The target is a restriction endonuclease from Bacteroidota, or possibly one domain of it. The binding site spans a helical face, the neighboring strands and adjoining loops, and mixes hydrophobic side chains with charged ones.

Target sequence: MSPAASRLNQKNLGRIYNPIYNTLKGHQCEVYTAPFDIRLAKKTHENNEVITVVQPDIVVICDQEKLDKQGCIGAPDIVVEILSPGNNKKELVNKYEVYEEAGVKEYWIVSTSDKTFFRYILDEEGKFKPTKLLTSGEKVTTSILPGFTLILEEVFED

Starting design, a 65-residue minibinder: MFSKEEKEILKKMLDYMKEKGVDEELVEFVKENFEDLKKKGLDIEQVKSSLWQHLDIQVSYKKNQ

The two are predicted to dock like this:
């Protein structure tokens, strides 16, 4: 990765994080950026539980009982991953599986190079459903954050 | 109206989905995504990496079930 690509990731992160943080003033949900540990349980075929630890770029957690001194135990409500060129395919598939199984309600995938926004939303049966791809001329809302609007033109502005 | 290059991208994705035996819901979603992007005036070539990543996630996850 070049230093310019890493800097652009941080710029996009801040432009997503800040509107979320401002929306959450006075609400019970909290928002964090990496590094911040999310500890998720996954059952093996041997009927044992394995704890997977992830550090998503941004997380929103609305259940205060999941927060402890070490971070979060259990599924956040929103997980945001900001991708740069060269992302590992196996890691993306594994994260999708882990987040869906854990019950993450919305999984946002943001591409800095393509300037795209895509998300998966968990349905009532515990399965992620994709939504259509959004770009700079559009905005993002979510029922998890009433009053929140993310203006993608501002996020992806050079 | 899709360009020749855009039609080839869609065809490759449809062929990949047919080869992998994905359900009709995913096939229809990909077609709708292409049409939506074109209505917005976007060059599908510029976002094809994102489109493939999401298709690959869906196809790879289904195979691991």
């Amino acid at each position: 990765m070049s230093p310019a690509a890493s800097r652009l990731n941080q710029k996009n992160l801040g432009r997503i994080y800040n509107p979320i943080y401002n929306t959450l003033k006075g609400h019970q949900c909290e928002v964090y950026t990496a590094p911040f540990d999310i500890r998720l349980a996954k059952k093996t075929h041997e009927n044992n539980e394995v704890i997977t630890v992830v550090q998503p770029d941004i997380v929103v957690i609305c259940d205060q009982e999941k927060l402890d001194k070490q971070g979060c135990i259990g599924a956040p409500d929103i997980v945001v991953e900001i991708l740069s060129p060269g992302n590992n395919k196996k890691e993306l598939v594994n994260k999708y599986e882990v987040y869906e199984e854990a019950g993450v309600k919305e999984y946002w995938i943001v591409s800095t190079s393509d300037k795209t926004f895509f998300r998966y939303i968990l349905d009532e049966e515990g399965k992620f459903k994709p939504t259509k791809l959004l770009t700079s001329g559009e905005k993002v809302t979510t029922s998890i954050l009433p009053g929140f609007t993310l203006i993608l033109e501002e996020v992806f502005e050079d | 109206m899709f360009s020749k290059e855009e039609k080839e991208i869609l065809k490759k994705m449809l062929d990949y989905m047919k080869e992998k035996g994905v359900d009709e819901e995913l096939v229809e979603f990909v077609k709708e995504n292409f049409e939506d992007l074109k209505k917005k005036g976007l060059d599908i070539e510029q976002v094809k990496s994102s489109l493939w990543q999401h298709l690959d996630i869906q196809v790879s996850y289904k195979k691991n079930q």

All structures and all changes in binding described here are computed predictions, and none has been checked by experiment.

In the starting design, the binder's helix 2 lies along target residues Lys129 to Glu138. Its helix 3 runs from target Asp114, across Phe118 and Tyr120, to the helical face bearing Leu92, Val93 and Tyr96. Each mutant is made from the best design so far and compared with it.

The model suggests that N33S, in helix 2, raises affinity for the target. Binder Asn33 forms a hydrogen bond to the backbone of target Leu133, whereas the shorter serine makes no lasting contact. The salt bridge from binder Asp36 to target Lys132 is also lost, so the contacts do not explain the gain. N33S is carried forward.

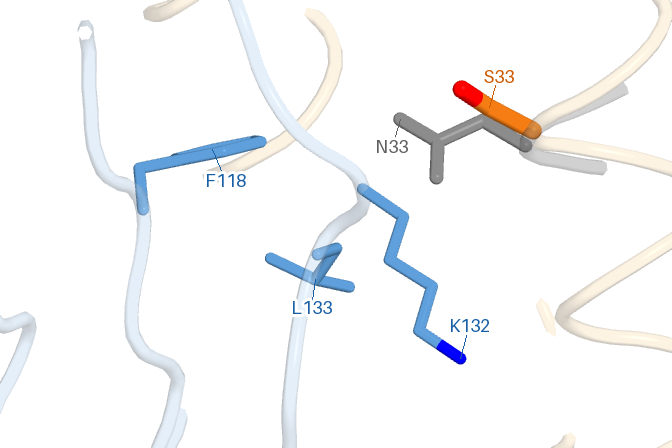
N33S beside target Phe118, Lys132 and Leu133, with the old side chain in gray, the new one in orange and target residues in blue. Here and below, any dashes link polar atoms that lie close in one sampled model; a bond that most other predictions lack is treated as absent in the text.

Grafting N64R onto the best design so far leaves its predicted grip about the same. Binder Asn64, at the end of helix 3, only grazes target Glu97. Arginine forms a salt bridge with that residue, hydrogen-bonds to target Asn94 and rests against Val93, while binder His54 loses its packing with target Tyr120. Polar contacts at an exposed edge may do little more than repay the cost of displacing water and ordering a long side chain. Asn64 stays.

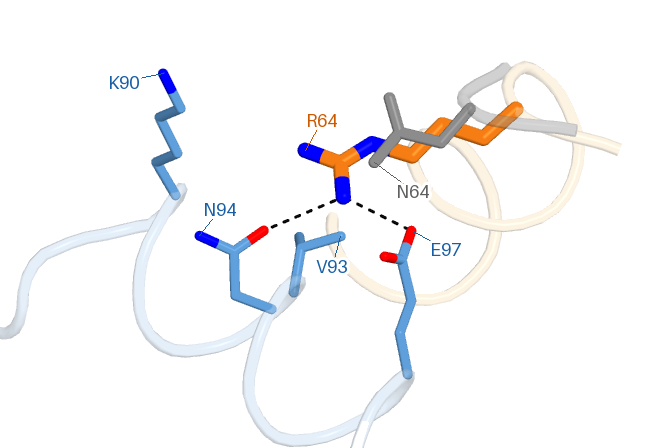
N64R with target Lys90, Val93, Asn94 and Glu97.

For L42M, in the loop between helices 2 and 3, the predicted effect on binding is favorable. Both leucine and methionine lie against target Thr135, and the new contact appears elsewhere, between binder Ser50 and target Leu133. The flexible, unbranched methionine may let helix 3 settle closer to the target. L42M joins N33S in the best design so far.

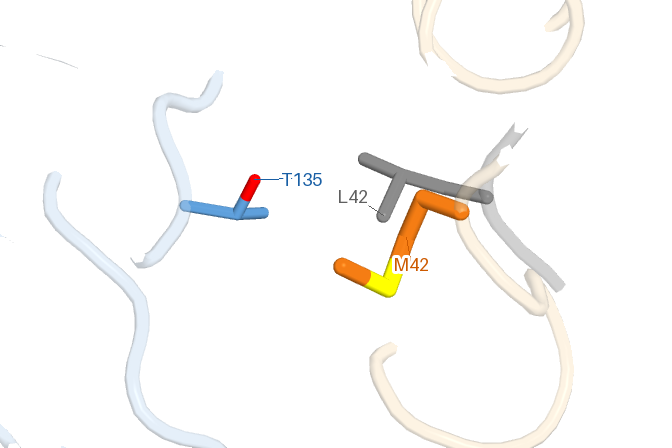
L42M with target Thr135.

There is reason to expect that L37F, in helix 2, weakens binding. Phenylalanine touches target Leu133, as leucine does, but the contacts of helix 3 shift. Binder Ser49 gains a hydrogen bond to target Asp114, and His54 and Ile57 reach target Pro130 and Val93, respectively, while binder Ser50 no longer rests against Asp114. The bulkier ring may disturb how the binder's helices sit together. Leu37 is kept.

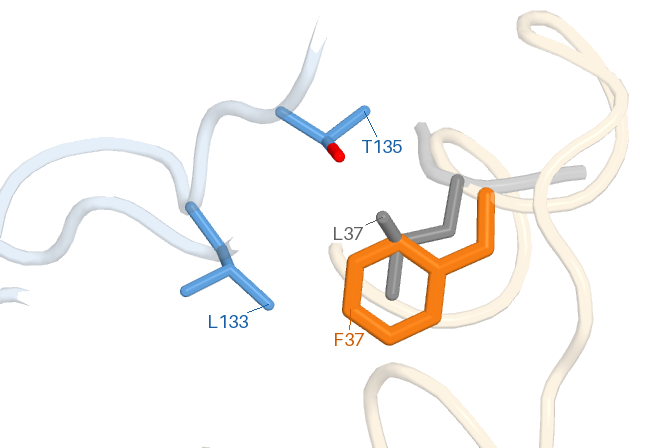
L37F with target Leu133 and Thr135.

Relative to the best design so far, the helix 2 mutant D36H probably binds far worse. Binder Asp36 lies against target Lys132. Histidine keeps that contact and adds a hydrogen bond to target Glu138, but binder Lys40 loses both its salt bridge to Glu138 and its hydrogen bond to the target's Leu133 backbone. Histidine appears to displace a better partner for the glutamate, and it removes a negative charge beside a target lysine. The edit is dropped.

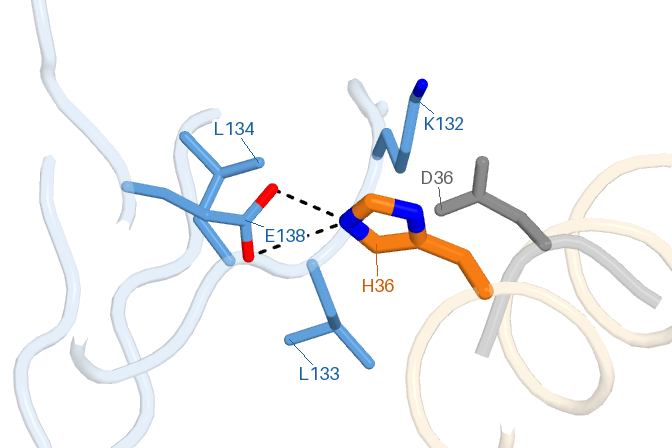
D36H with target Lys132, Leu133, Leu134 and Glu138.

The model suggests that Q46K and Y61V, made together in helix 3, increase affinity. Binder residue 46 only brushes target Asp114, as either glutamine or lysine. Binder Tyr61 lies across target Tyr96, Glu97 and Glu100 and hydrogen-bonds to Glu100, whereas valine touches only Tyr96. The hydrogen bond from binder His54 to target Tyr120 also disappears. The contacts offer no clear reason for the gain, and this mutant alone cannot assign it to either edit. Both are carried forward.

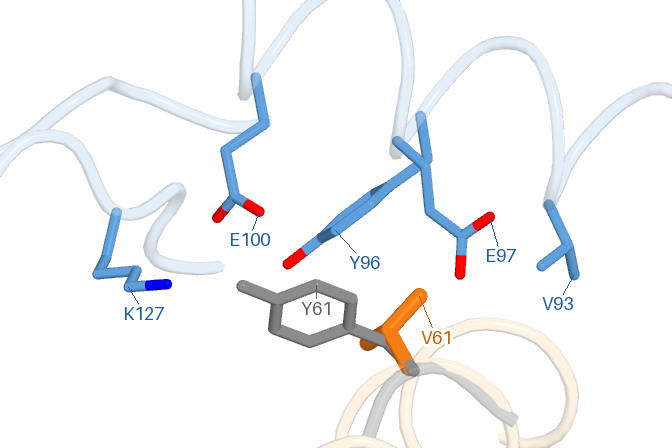
Y61V with target Val93, Tyr96, Glu97, Glu100 and Lys127.

Grafting the reversion V61Y onto the best design so far is predicted to loosen its grip. Tyrosine recovers the contacts with target Glu97 and Glu100, and binder His54 again bonds to target Tyr120, but binder Gln53 leaves target Leu92. Because binder Lys46 is unchanged, this comparison isolates an advantage for valine. A compact side chain against target Tyr96 may seat the helix better than a large ring reaching toward the glutamates. Val61 stays.

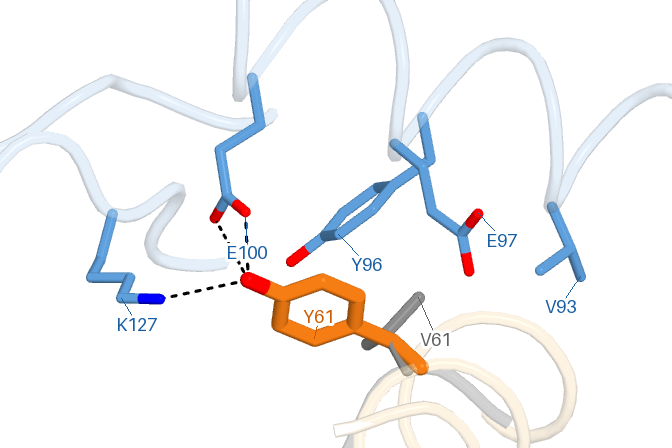
V61Y with target Val93, Tyr96, Glu97, Glu100 and Lys127.

For L37F, now in the design carrying Lys46 and Val61, the predicted effect is strongly unfavorable. Here binder Leu37 only skims target Leu133 and Thr135, and phenylalanine presses more firmly on Leu133. However, binder Lys40 loses its bond to the backbone of that residue, and binder Ser50 loses its packing with target Asp114 and Leu133. Polar contacts gained by binder Glu25, Ser49 and His54 evidently do not compensate. The edit is not retained.

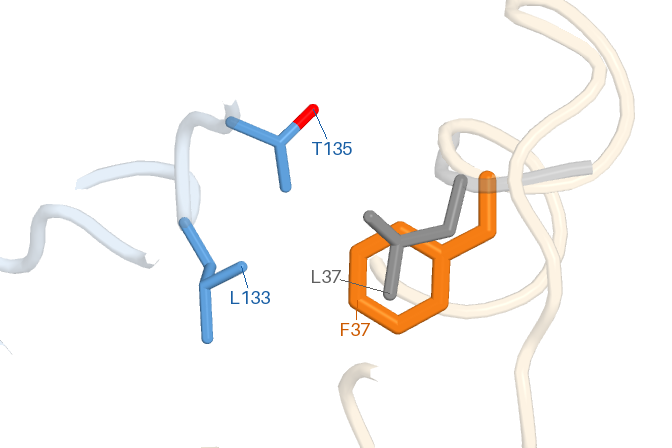
L37F with target Leu133 and Thr135.

There is reason to expect that L37F combined with N64R makes binding much weaker. Binder Arg64 replaces the asparagine's hydrogen bond to target Glu97 with a salt bridge and also reaches target Val93 and Asn94. Binder Phe37 again meets target Leu133, with the same losses at binder Lys40 and Ser50. Given how each edit behaves alone, phenylalanine is the likelier cause. Neither is kept.

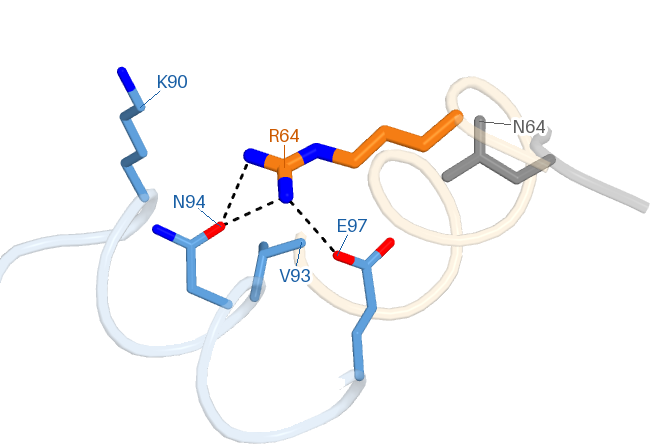
N64R with target Lys90, Val93, Asn94 and Glu97.

Relative to the best design so far, the helix 3 mutant S60E probably binds about as well. Serine and glutamate both rest against target Val93, and no other contact changes. The added carboxylate gains no partner and presumably remains in water. Ser60 stays.

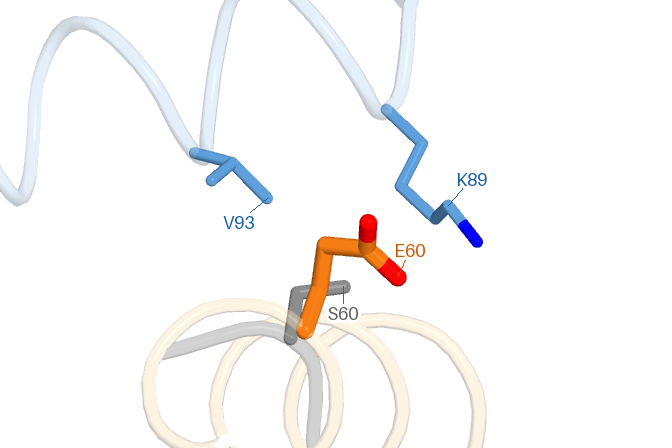
S60E with target Lys89 and Val93.

The model suggests that the reversion M42L leaves affinity roughly where it was. Either side chain sits against target Thr135, with no changes elsewhere. The earlier advantage of methionine therefore seems to depend on the rest of the binder, which has since acquired Lys46 and Val61. Met42 remains.

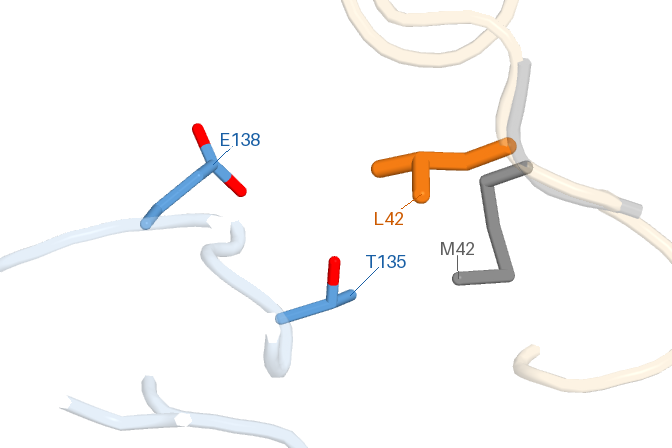
M42L with target Thr135 and Glu138.

Grafting E25M and L37I together onto helix 2 is predicted to loosen the grip considerably. Binder Glu25 lightly touches target Lys129, whereas methionine has neither a complementary charge nor a persistent contact. Binder Ile37 makes firmer contact with target Leu133 than leucine does, but binder Ser50, His54 and Gln58 lose their packing with target Leu133, Ile109 and Tyr120, respectively. A branch so near the backbone could shift the helices, although the effects of the two edits cannot be separated. Both are discarded.

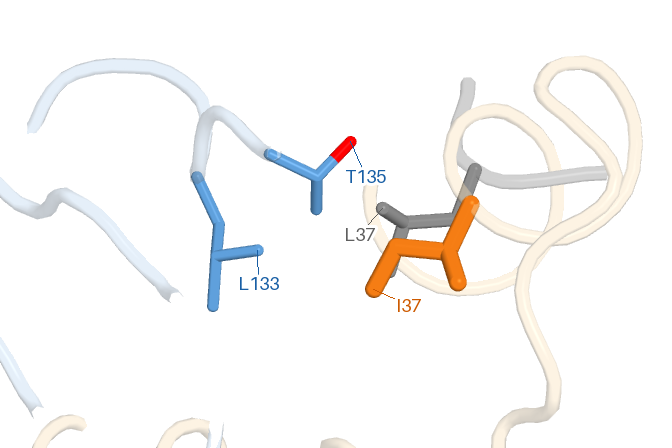
L37I with target Leu133 and Thr135.

For S49N with N64R, both in helix 3, the predicted effect is about neutral. Binder Ser49 scarcely meets target Asp114, and Asn49 hydrogen-bonds to it through the binder's backbone. Binder Arg64 again forms a salt bridge with target Glu97 and a hydrogen bond with Asn94. As with N64R alone, extra polar contacts bring no evident benefit, and the best design so far is unchanged.

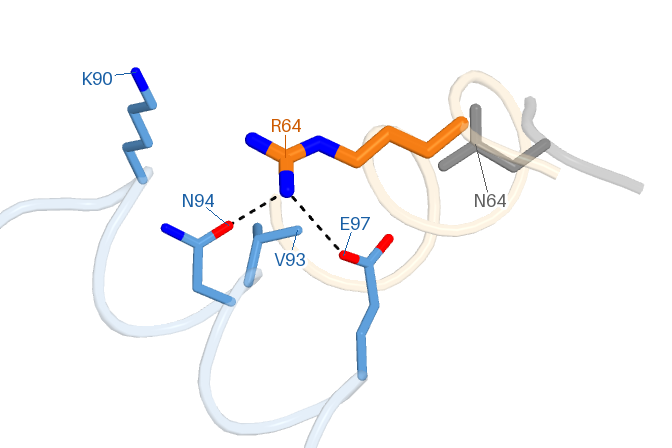
N64R with target Lys90, Val93, Asn94 and Glu97.

There is reason to expect that L37F with the reversion K46Q makes binding far weaker. Binder Gln46 lies against target Asp114 and bonds to its backbone, where lysine makes only glancing contact. Yet binder Ser50 loses its packing and backbone hydrogen bond with Asp114, and binder Val47 leaves target Thr116. Binder Phe37 has no stable target contact here, which fits the idea that its harm arises within the binder. L37F is already costly alone, so the role of residue 46 remains unresolved. Neither edit is kept.

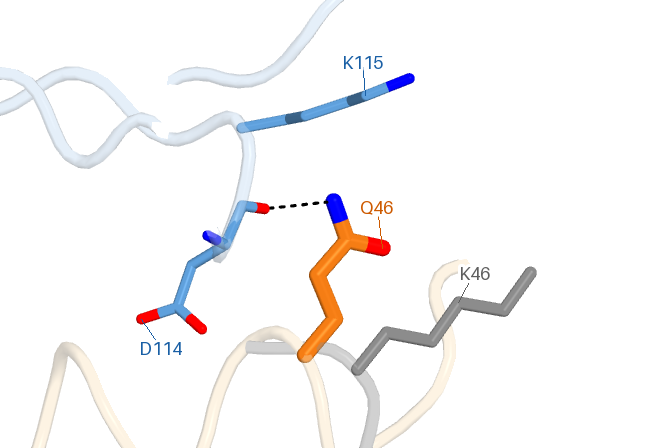
K46Q with target Asp114 and Lys115.

Relative to the best design so far, the mutant combining D36N and V61D probably binds far worse. No reliable bound arrangement emerges, so the new contacts cannot be described. D36N removes the binder's negative charge beside target Lys132, and V61D replaces a hydrophobic contact on target Tyr96 with a carboxylate near Glu97 and Glu100. Either could be responsible, and both are dropped.

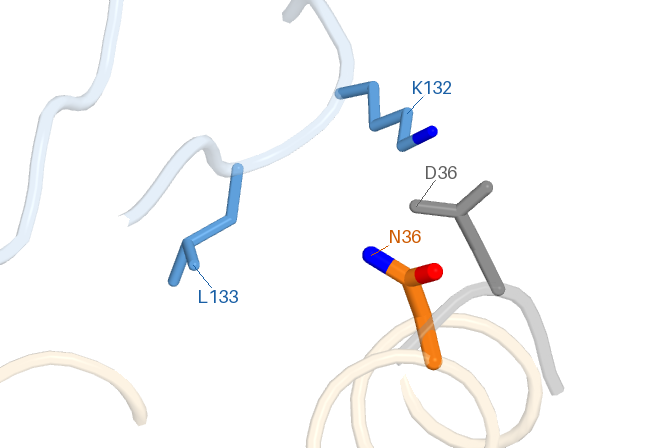
D36N with target Lys132 and Leu133.

The model suggests that D36H, repeated in the design carrying Lys46 and Val61, leaves affinity much lower than before. Histidine again keeps the aspartate's contact with target Lys132 and bonds to Glu138, while binder Lys40 loses its links to Glu138 and the Leu133 backbone. The same exchange in both backgrounds supports the inference that histidine competes with Lys40. Asp36 is retained.

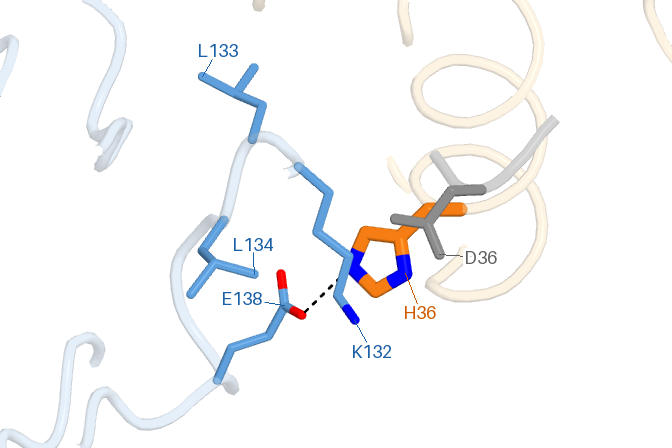
D36H with target Lys132, Leu133, Leu134 and Glu138.

The best design overall carries N33S, L42M, Q46K and Y61V. It is predicted to bind far better than the starting design, and its interface is modelled with confidence.

Final design: MFSKEEKEILKKMLDYMKEKGVDEELVEFVKESFEDLKKKGMDIEKVKSSLWQHLDIQVSVKKNQ

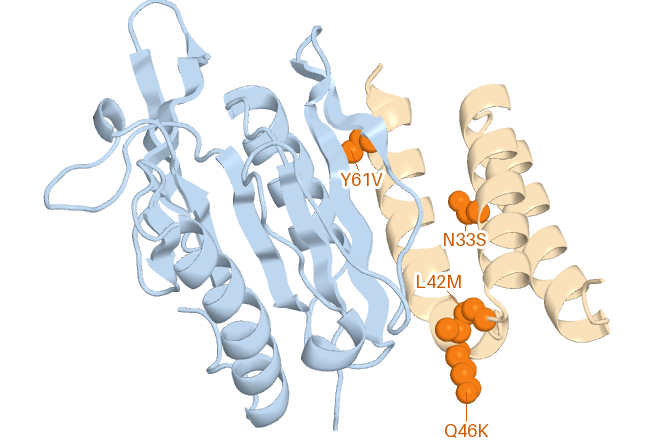
The whole final complex, with the target in pale blue, the binder in pale orange and the side chains that differ from the start as orange spheres.

The predictions favor a binder whose helix 3 covers the target's hydrophobic surface. Binder Val47 and Leu51 meet target Leu133, His54 meets Ile109 and Phe118, and Ile57 meets Leu92 and Tyr96. The small, polar binder Ser50 hydrogen-bonds to target Asp114 and Thr116. From helix 2, binder Phe29 covers target Pro130 to Lys132, and binder Lys40 engages target Glu138 and the Leu133 backbone. These positions carry the modelled interface, although none is edited directly.

Among the edited binder positions, the predictions favor serine over asparagine at 33, aspartate at 36, leucine at 37 and a compact hydrophobic valine at 61. Position 42 accepts methionine or leucine against target Thr135. Lysine at 46 has no separately established benefit, and Glu60 and Arg64 are tolerated without gain. The predictions argue against histidine at 36, phenylalanine at 37 and tyrosine at 61, and less conclusively against Met25, Asn36, Ile37 and Asp61, which appear only in paired edits. Above all, they disfavor new contacts that come at the expense of those made by binder Lys40 and Ser50.